User: The target is a PRC-barrel domain-containing protein from an unclassified Rhodococcus: MLFSESIGRKVVSTTTADTVGAVGEFLVDPRSRTVAGMQIKKSKTGDALVWSGISTFGTDAVTVDSADRIVEIGTEESLSGLDGKAHRVIGKRVLSTAGVDLGTVDDVEFDPETGAITSVIVDAVSIQGSTLTGVGSYAVVLDHRDR

The starting design is a 74-residue minibinder: MEPIRRMLNRFLEAIKQAKNVKRAERYLNLFKPRVKRDLKWRGFSEEEREEFIKIALEIYEEMLKAIEELKKSQ

The two are predicted to dock like this:
């Protein structure tokens, strides 16, 4: 599943069957190489959803058991250090760990069951998510050799 | 402009290597947003901008042809 395909997806409460928000930007943890959570738009209860608060990341909707899973990002310890303006990954510069310019992020692929980052698409080349080493204001860093 | 043509051609190559139409359409859908970002942020001169658009249009037409052929074979 791609980040770009998922942006704007409705967040629905399974308890009320109401829309409680929409998926915004993804928050990536480069240490575990997972989606740590998401920015949530159009919510009354907050602006962030931690990955563990998701019931199902579906193709048509993201489900939660309550609107209260959507919280203020600043109060959430699991998202600490990930809430900066540098979290938009699409369009970001990509460097190797050797400092070589690999290009620009086109998209990110993740496993909707686990949140694992499975690939980063860089200048139309799919690079394994297991190479993800860092995400900062300047660049995404991959442990990747250009072959 | 040759490095840019090679980079944009990777989208076409990805379509030609795709195992199915869904995978091929992934790269088609990534192409236009990529072209728009490059036009906005690369700081092209007017001549470079015109050449870039010409290259992008040529590659896009080939991408459409490659997807159509894949649809016929699937």
């Amino acid at each position: 599943m791609l980040f770009s395909e998922s942006i704007g997806r409705k967040v629905v409460s399974t308890t009320t069957a109401d829309t409680v928000g929409a998926v915004g930007e993804f928050l990536v943890d480069p240490r575990s190489r997972t989606v740590a959570g998401m920015q949530i738009k159009k919510s009354k209860t907050g602006d962030a959803l931690v990955w563990s608060g998701i019931s199902t990341f579906g193709t048509d909707a993201v489900t939660v058991d309550s609107a209260d899973r959507i919280v203020e990002i600043g109060t959430e310890e699991s998202l600490s250090g990930l809430d900066g303006k540098a979290h938009r990954v699409i369009g970001k510069r990509v460097l190797s760990t050797a400092g070589v310019d690999l290009g620009t992020v086109d998209d990110v692929e993740f496993d909707p069951e686990t949140g694992a980052i499975t690939s980063v698409i860089v200048d139309a080349v799919s690079i394994q998510g297991s190479t993800l080493t860092g995400v900062g204001s300047y660049a995404v860093v991959l442990d990747h050799r250009d072959r | 402009m040759e490095p840019i043509r090679r980079m944009l051609n990777r989208f076409l190559e990805a379509i030609k290597q795709a195992k199915n139409v869904k995978r091929a359409e992934r790269y088609l859908n990534l192409f236009k947003p990529r072209v728009k970002r490059d036009l906005k942020w690369r700081g092209f001169s007017e001549e470079e901008r015109e050449e870039f658009i010409k290259i992008a249009l040529e590659i896009y037409e080939e991408m459409l042809k490659a997807i159509e052929e894949l649809k016929k074979s699937q």

Where do they meet?

Expert: The binder's first two helices cover an acidic patch formed by target strand residues Asp106, Asp107, Ile121 and Glu109, and loop residues Leu2, Asp123 and Ala124. All structures and outcomes here are computed predictions, not experimental measurements. Each round mutates the binder and is compared with the working design, the best one so far.

User: What does Leu30Met do? Leu30, on helix 2, rests against target Asp107 and Ile121.

Expert: It is expected to enhance affinity, so Met30 enters the working design. Methionine keeps those contacts, and binder Arg26 gains a salt bridge to target Glu5. The flexible, unbranched side chain may let the helix settle more comfortably.

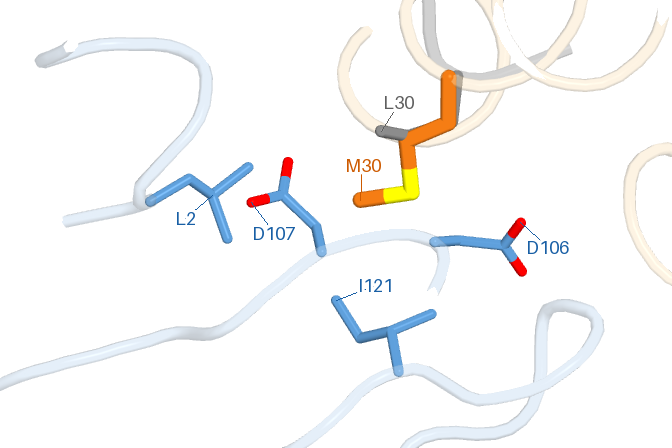
Leu30Met beside target Asp107 and Ile121, with the old side chain gray, the new one orange and target residues blue. These views use one predicted model apiece and draw its polar contacts as dashes; the text counts only contacts that most of the models share.

User: And Arg10Glu? Arg10, on helix 1, only grazes target Asp123, Ala124 and Val125.

Expert: Predicted affinity falls, and Arg10 stays. Glutamate grazes the same residues, but probably brings an unwelcome negative charge near target Asp123.

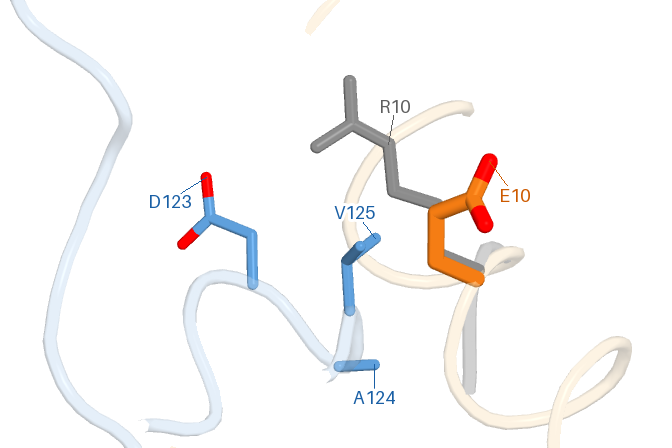
Arg10Glu with target Asp123, Ala124 and Val125.

User: What about Arg37His? Arg37, on helix 2, lies against target Gly91 and forms a salt bridge with Asp106.

Expert: This is expected to reduce affinity sharply. No reliable binding arrangement emerges. Histidine is shorter and mostly uncharged, so it probably cannot replace the salt bridge.

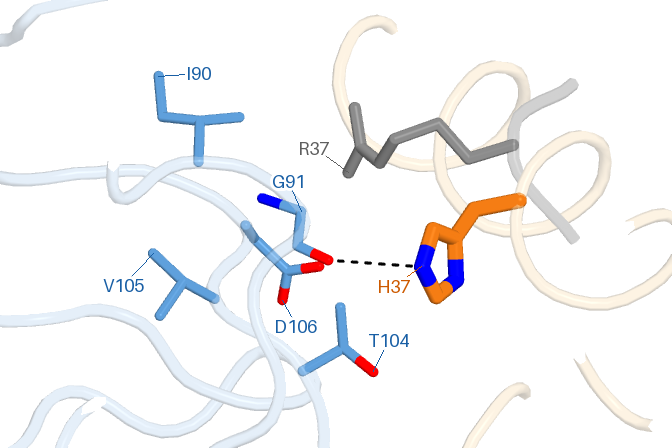
Arg37His near target Gly91, Thr104 and Asp106.

User: Phe11, on helix 1, presses against target Asp106 and Ala124. How does Phe11Leu fare?

Expert: A large loss of affinity is predicted, and the binder's placement becomes uncertain. Leucine is still hydrophobic, but may cover this surface less well than a flat ring.

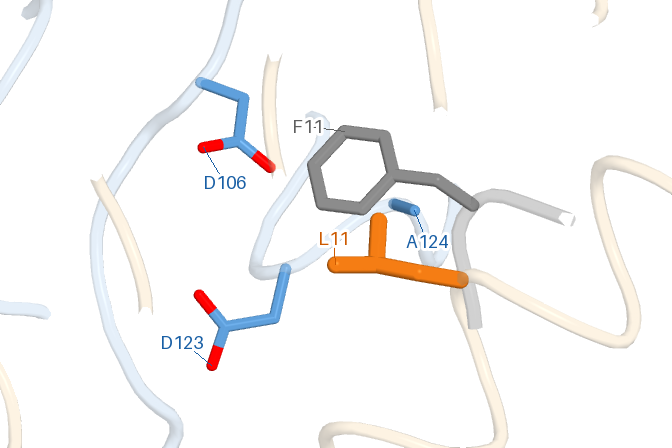
Phe11Leu with target Asp106, Asp123 and Ala124.

User: And Phe11Trp, at that same contact with target Asp106 and Ala124?

Expert: Tryptophan is also expected to reduce affinity greatly. It still touches both residues, so the contacts don't explain the loss. Perhaps the larger ring fits awkwardly between the two proteins.

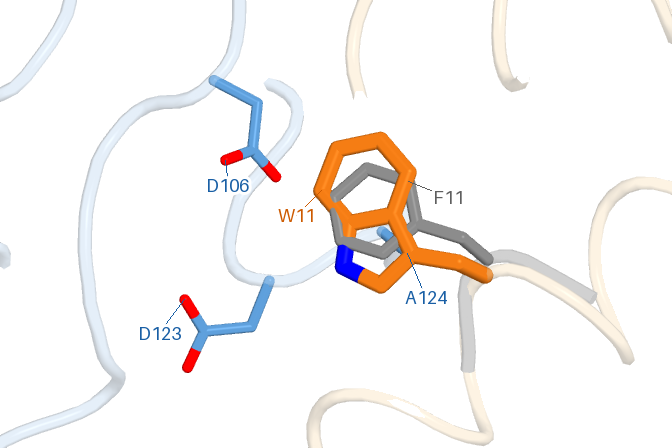
Phe11Trp with target Asp106, Asp123 and Ala124.

User: Tyr27, on helix 2, leans on target Ala124. What happens with Tyr27Met?

Expert: The change is expected to reduce affinity. Methionine still reaches target Ala124, but may offer a less snug surface than tyrosine's rigid ring.

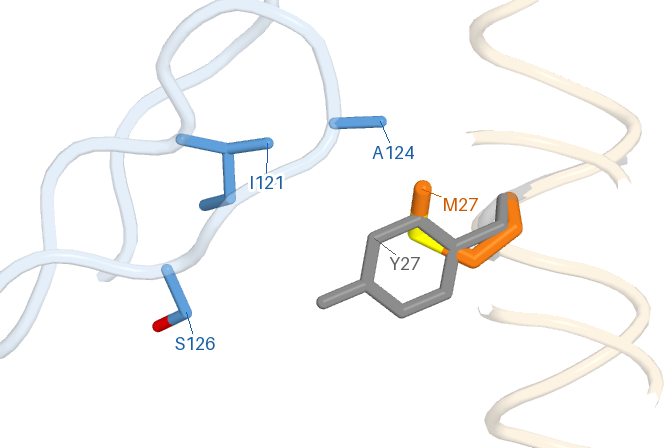
Tyr27Met near target Ile121, Ala124 and Ser126.

User: How about Arg34Tyr? Arg34, on helix 2, forms salt bridges with target Asp106 and Asp123.

Expert: Expected affinity drops steeply, and the binder has no dependable position on the target. Neutral tyrosine cannot form salt bridges, which probably leaves these aspartates poorly compensated at the interface.

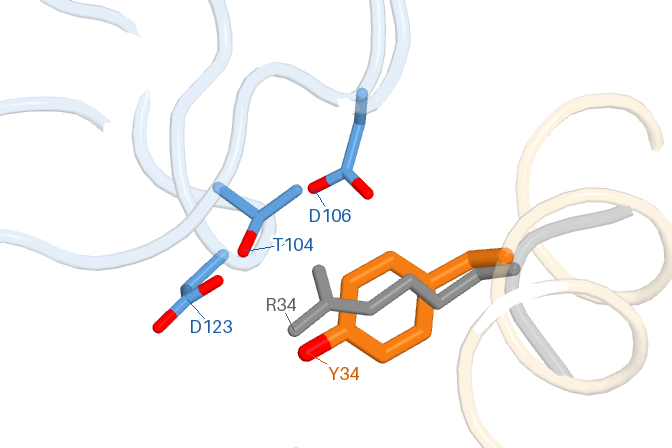
Arg34Tyr overlaid on the earlier design's pose, near target Thr104, Asp106 and Asp123.

User: What of Leu8Phe + Val21Ile + Tyr27Leu? Leu8 on helix 1 and Val21 on helix 2 have no lasting target contact, while Tyr27 meets target Ala124.

Expert: Together they are expected to reduce affinity substantially. The docking is unreliable. Losing the tyrosine ring would fit the Tyr27Met result, but the other mutations could disturb the binder's own packing.

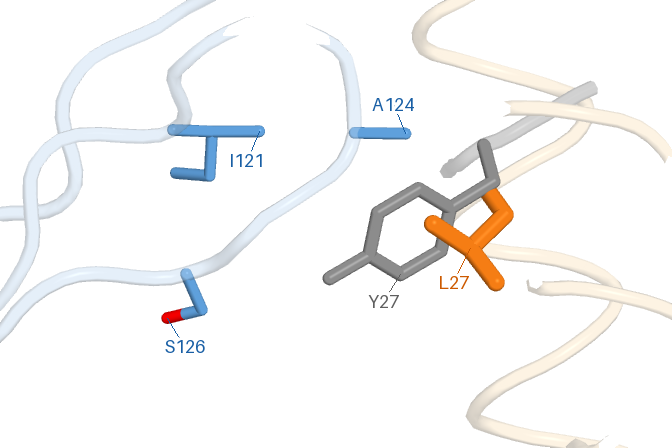
Tyr27Leu near target Ile121, Ala124 and Ser126.

User: Consider Arg10Asn + Lys16Arg + Tyr27Trp. Arg10 skims target Asp123 through Val125, Lys16 on helix 1 makes no steady contact, and Tyr27 touches target Ala124.

Expert: The prediction is much weaker binding. Yet Asn10 hydrogen-bonds to the backbone of target Asp123, and Trp27 reaches target Ile121 as well as Ala124, while Arg16 stays clear. These contacts don't account for the loss, and no single mutation can be blamed.

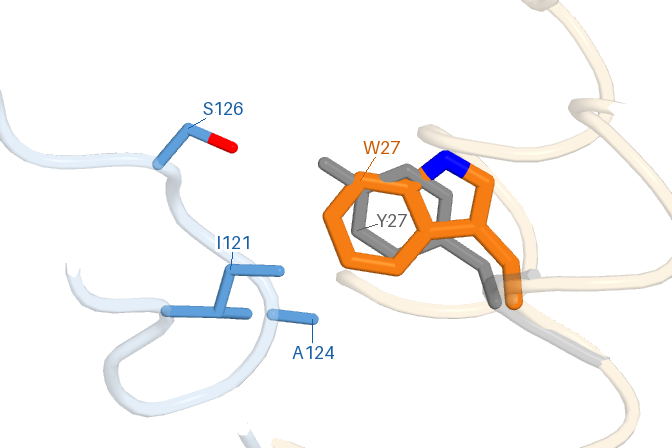
Tyr27Trp near target Ile121, Ala124 and Ser126.

User: What does Arg37Gln do to the arginine that meets target Gly91 and Asp106?

Expert: It is expected to reduce affinity, though less than histidine does. Glutamine lies against target Gly91 and hydrogen-bonds to its backbone, but the salt bridge is gone. A neutral hydrogen bond seems an incomplete substitute for the charge pairing.

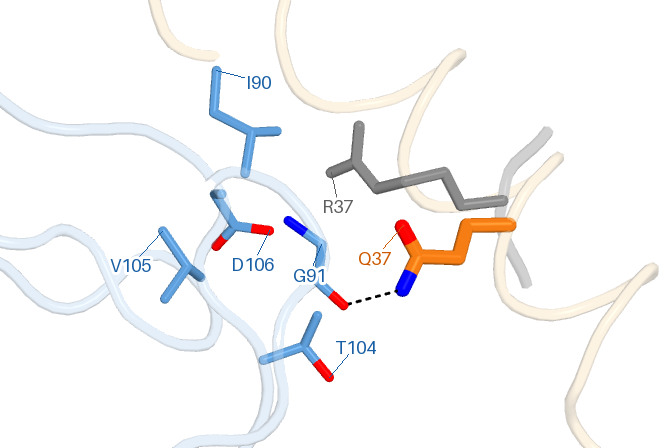
Arg37Gln near target Gly91, Thr104 and Asp106.

User: And Arg10His + Phe11Ile + Arg37Leu? On the target, Arg10 brushes the Asp123 loop, Phe11 covers Asp106 and Ala124, and Arg37 contacts Gly91 and Asp106.

Expert: Predicted affinity is far lower, with no trustworthy binding geometry. The ring at 11 and the charge at 37 disappear together, and earlier rounds suggest either loss could be enough.

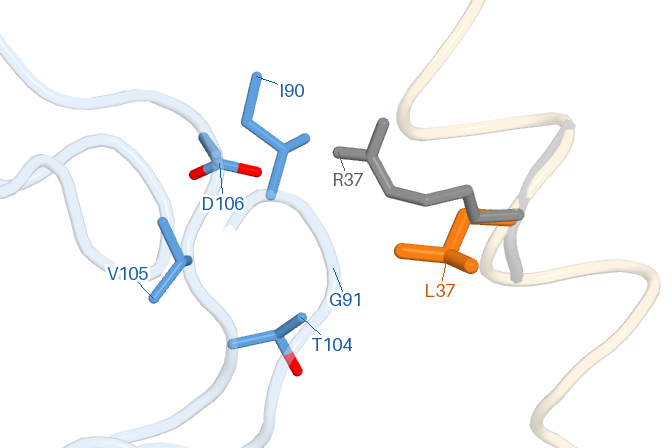
Arg37Leu overlaid on the earlier design's pose, near target Gly91 and Asp106.

User: How does Arg10Glu + Arg26His + Arg37Met compare? Arg26, on helix 2, touches target Leu2 and forms salt bridges with Glu5 and Glu109. Arg10 borders target Asp123, and Arg37 meets target Gly91 and Asp106.

Expert: This combination is expected to reduce affinity severely. The complex is poorly defined. Replacing these arginines, one with an acid, probably spoils the charge match to the target, though the share due to Arg26His is unknown.

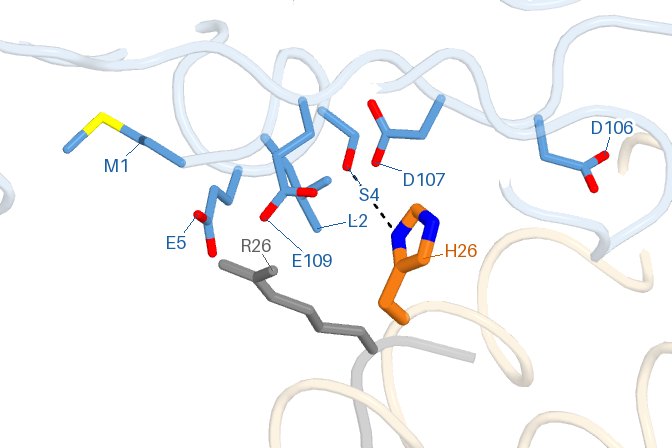
Arg26His near target Leu2, Glu5 and Glu109.

User: What about Phe11Met + Arg26Asn + Tyr27Met? On the target, Phe11 contacts Asp106 and Ala124, Arg26 contacts Leu2, Glu5 and Glu109, and Tyr27 contacts Ala124.

Expert: A major decline in affinity is expected, and no convincing pose appears. Both rings beside target Ala124 are removed, along with the charge that pairs with the glutamates. Any of these losses could contribute.

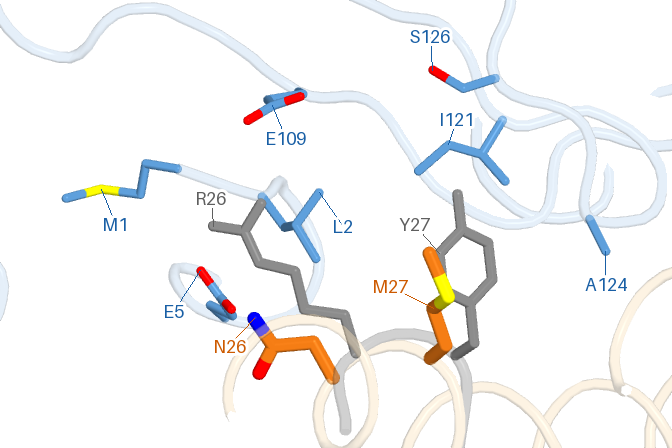
Arg26Asn + Tyr27Met overlaid on the earlier design's pose, near target Leu2, Glu5, Glu109 and Ala124.

User: Leu12, on helix 1, has no steady contact with the target. What does Leu12Val do?

Expert: It is expected to enhance affinity, and Val12 joins Met30 in the working design. Valine makes no steady target contact either, so the interface offers no explanation. A shift in the binder's internal packing is one possibility.

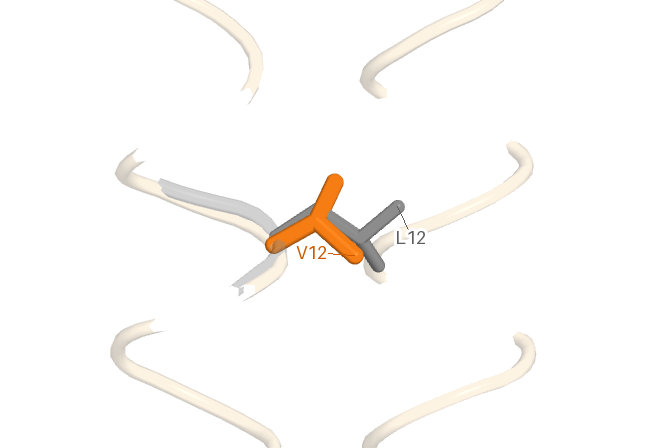
Leu12Val, with no target residue close enough to be drawn.

User: With Val12 in place, how does Arg37His fare? Arg37 still contacts target Gly91 and pairs with Asp106.

Expert: Once again, predicted affinity is much lower. This time histidine sits against target Gly91 and hydrogen-bonds to its backbone, and binder Arg34 picks up a contact with target Thr104. These gains apparently cannot offset the lost salt bridge. Glutamine makes the same kind of hydrogen bond with a smaller penalty, so shape may matter too.

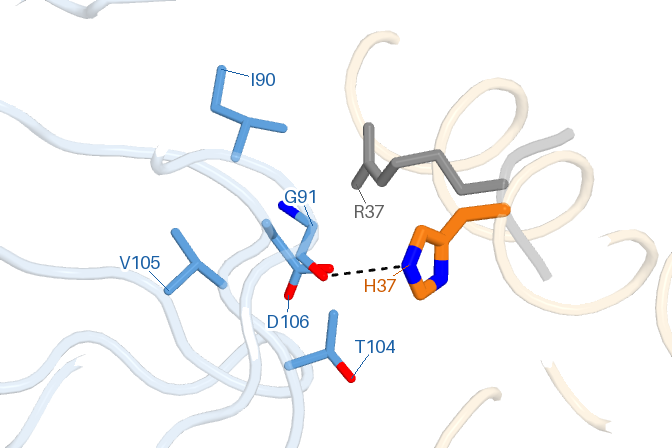
Arg37His near target Ile90, Gly91 and Asp106.

User: And Arg10Phe + Phe11Asp + Arg34Tyr? On the target, Arg10 skirts the Asp123 loop, Phe11 rests on Asp106 and Ala124, and Arg34 bridges Asp106 and Asp123.

Expert: The set is expected to reduce affinity heavily, leaving the binding mode unresolved. Arg34Tyr already carries a large penalty alone, and Asp11 would probably add repulsion from target Asp106.

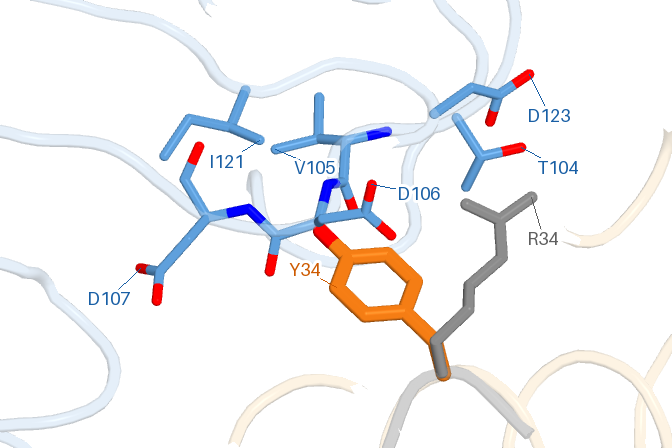
Arg34Tyr overlaid on the earlier design's pose, near target Asp106 and Asp123.

User: What happens with Phe11Ser, where the ring meets target Asp106 and Ala124?

Expert: Binding is predicted to weaken greatly, and the binder finds no clear placement. Small, polar serine probably leaves a gap. Since leucine and tryptophan also do badly, the position seems to need phenylalanine's particular size and shape.

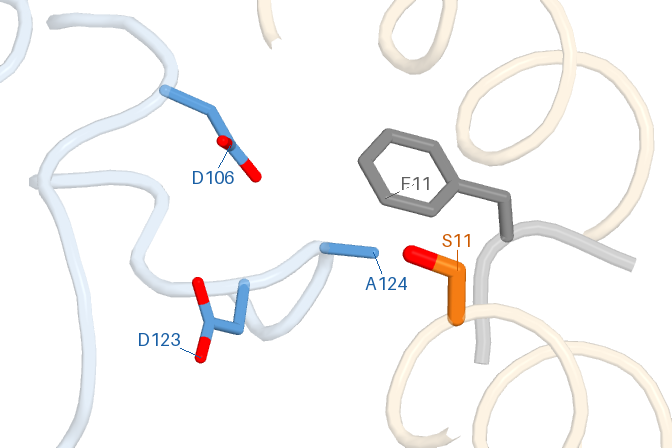
Phe11Ser with target Asp106, Asp123 and Ala124.

User: How about Arg10Asn + Arg23Glu + Ile55Leu? Arg10 lightly touches target Asp123 through Val125. Arg23, on helix 2, forms a salt bridge with target Glu109 in the working design, and Ile55, on helix 3, has no steady target contact.

Expert: The trio is expected to enhance affinity, and all three mutations are kept. Asn10 hydrogen-bonds to the backbone of target Asp123, Glu23 gives up the salt bridge, and Leu55 stays off the interface. The hydrogen bond may help, but it also appears in the unfavorable Arg10Asn + Lys16Arg + Tyr27Trp variant, and no mutation here is tested alone.

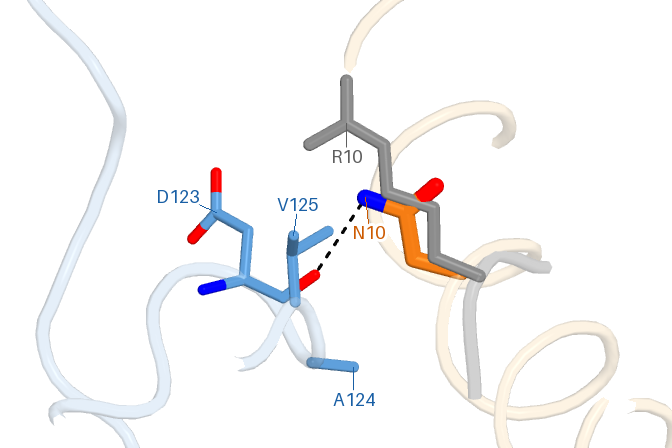
Arg10Asn with target Asp123, Ala124 and Val125.

User: Which design is best overall?

Expert: The one carrying Arg10Asn + Leu12Val + Arg23Glu + Leu30Met + Ile55Leu. Its predicted affinity is far above that of the starting design, and its interface is modelled with confidence.

Its sequence is: MEPIRRMLNNFVEAIKQAKNVKEAERYLNMFKPRVKRDLKWRGFSEEEREEFIKLALEIYEEMLKAIEELKKSQ

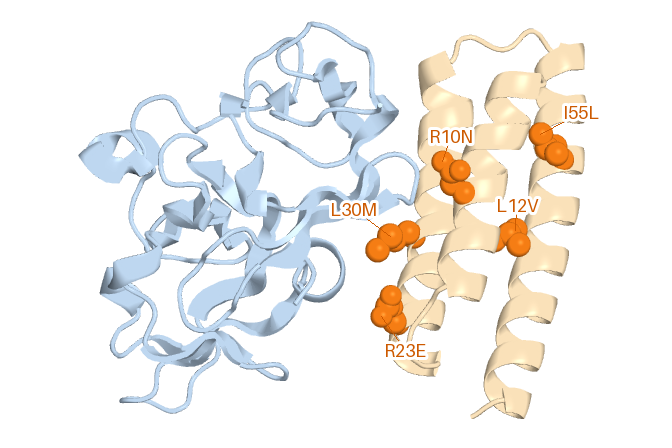
The final complex, with the target pale blue, the binder pale orange and side chains that differ from the start as orange spheres.

User: So what does this target want from a binder?

Expert: The predictions favor long, positively charged side chains facing its acidic patch. Binder Arg34 pairs with target Asp106 and Asp123, and binder Arg37 with target Asp106. Binder Arg26 pairs with target Glu5 and Glu109, though it is only ever replaced alongside other residues. Not every salt bridge is essential, as the best design does without the one from Arg23.

They also favor closely fitted packing: binder Phe11 on target Asp106 and Ala124, binder Tyr27 on target Ala124, and flexible binder Met30 on target Leu2, Asp107 and Ile121. Beside target Asp123, binder Met7 supplies packing and binder Asn10 a backbone hydrogen bond. Positions away from the interface can matter too, as Val12 suggests.

The changes to avoid, on these predictions, are removing the charge at binder position 34 or 37, shrinking or enlarging the ring at 11, replacing the tyrosine at 27, and placing an acid at 10.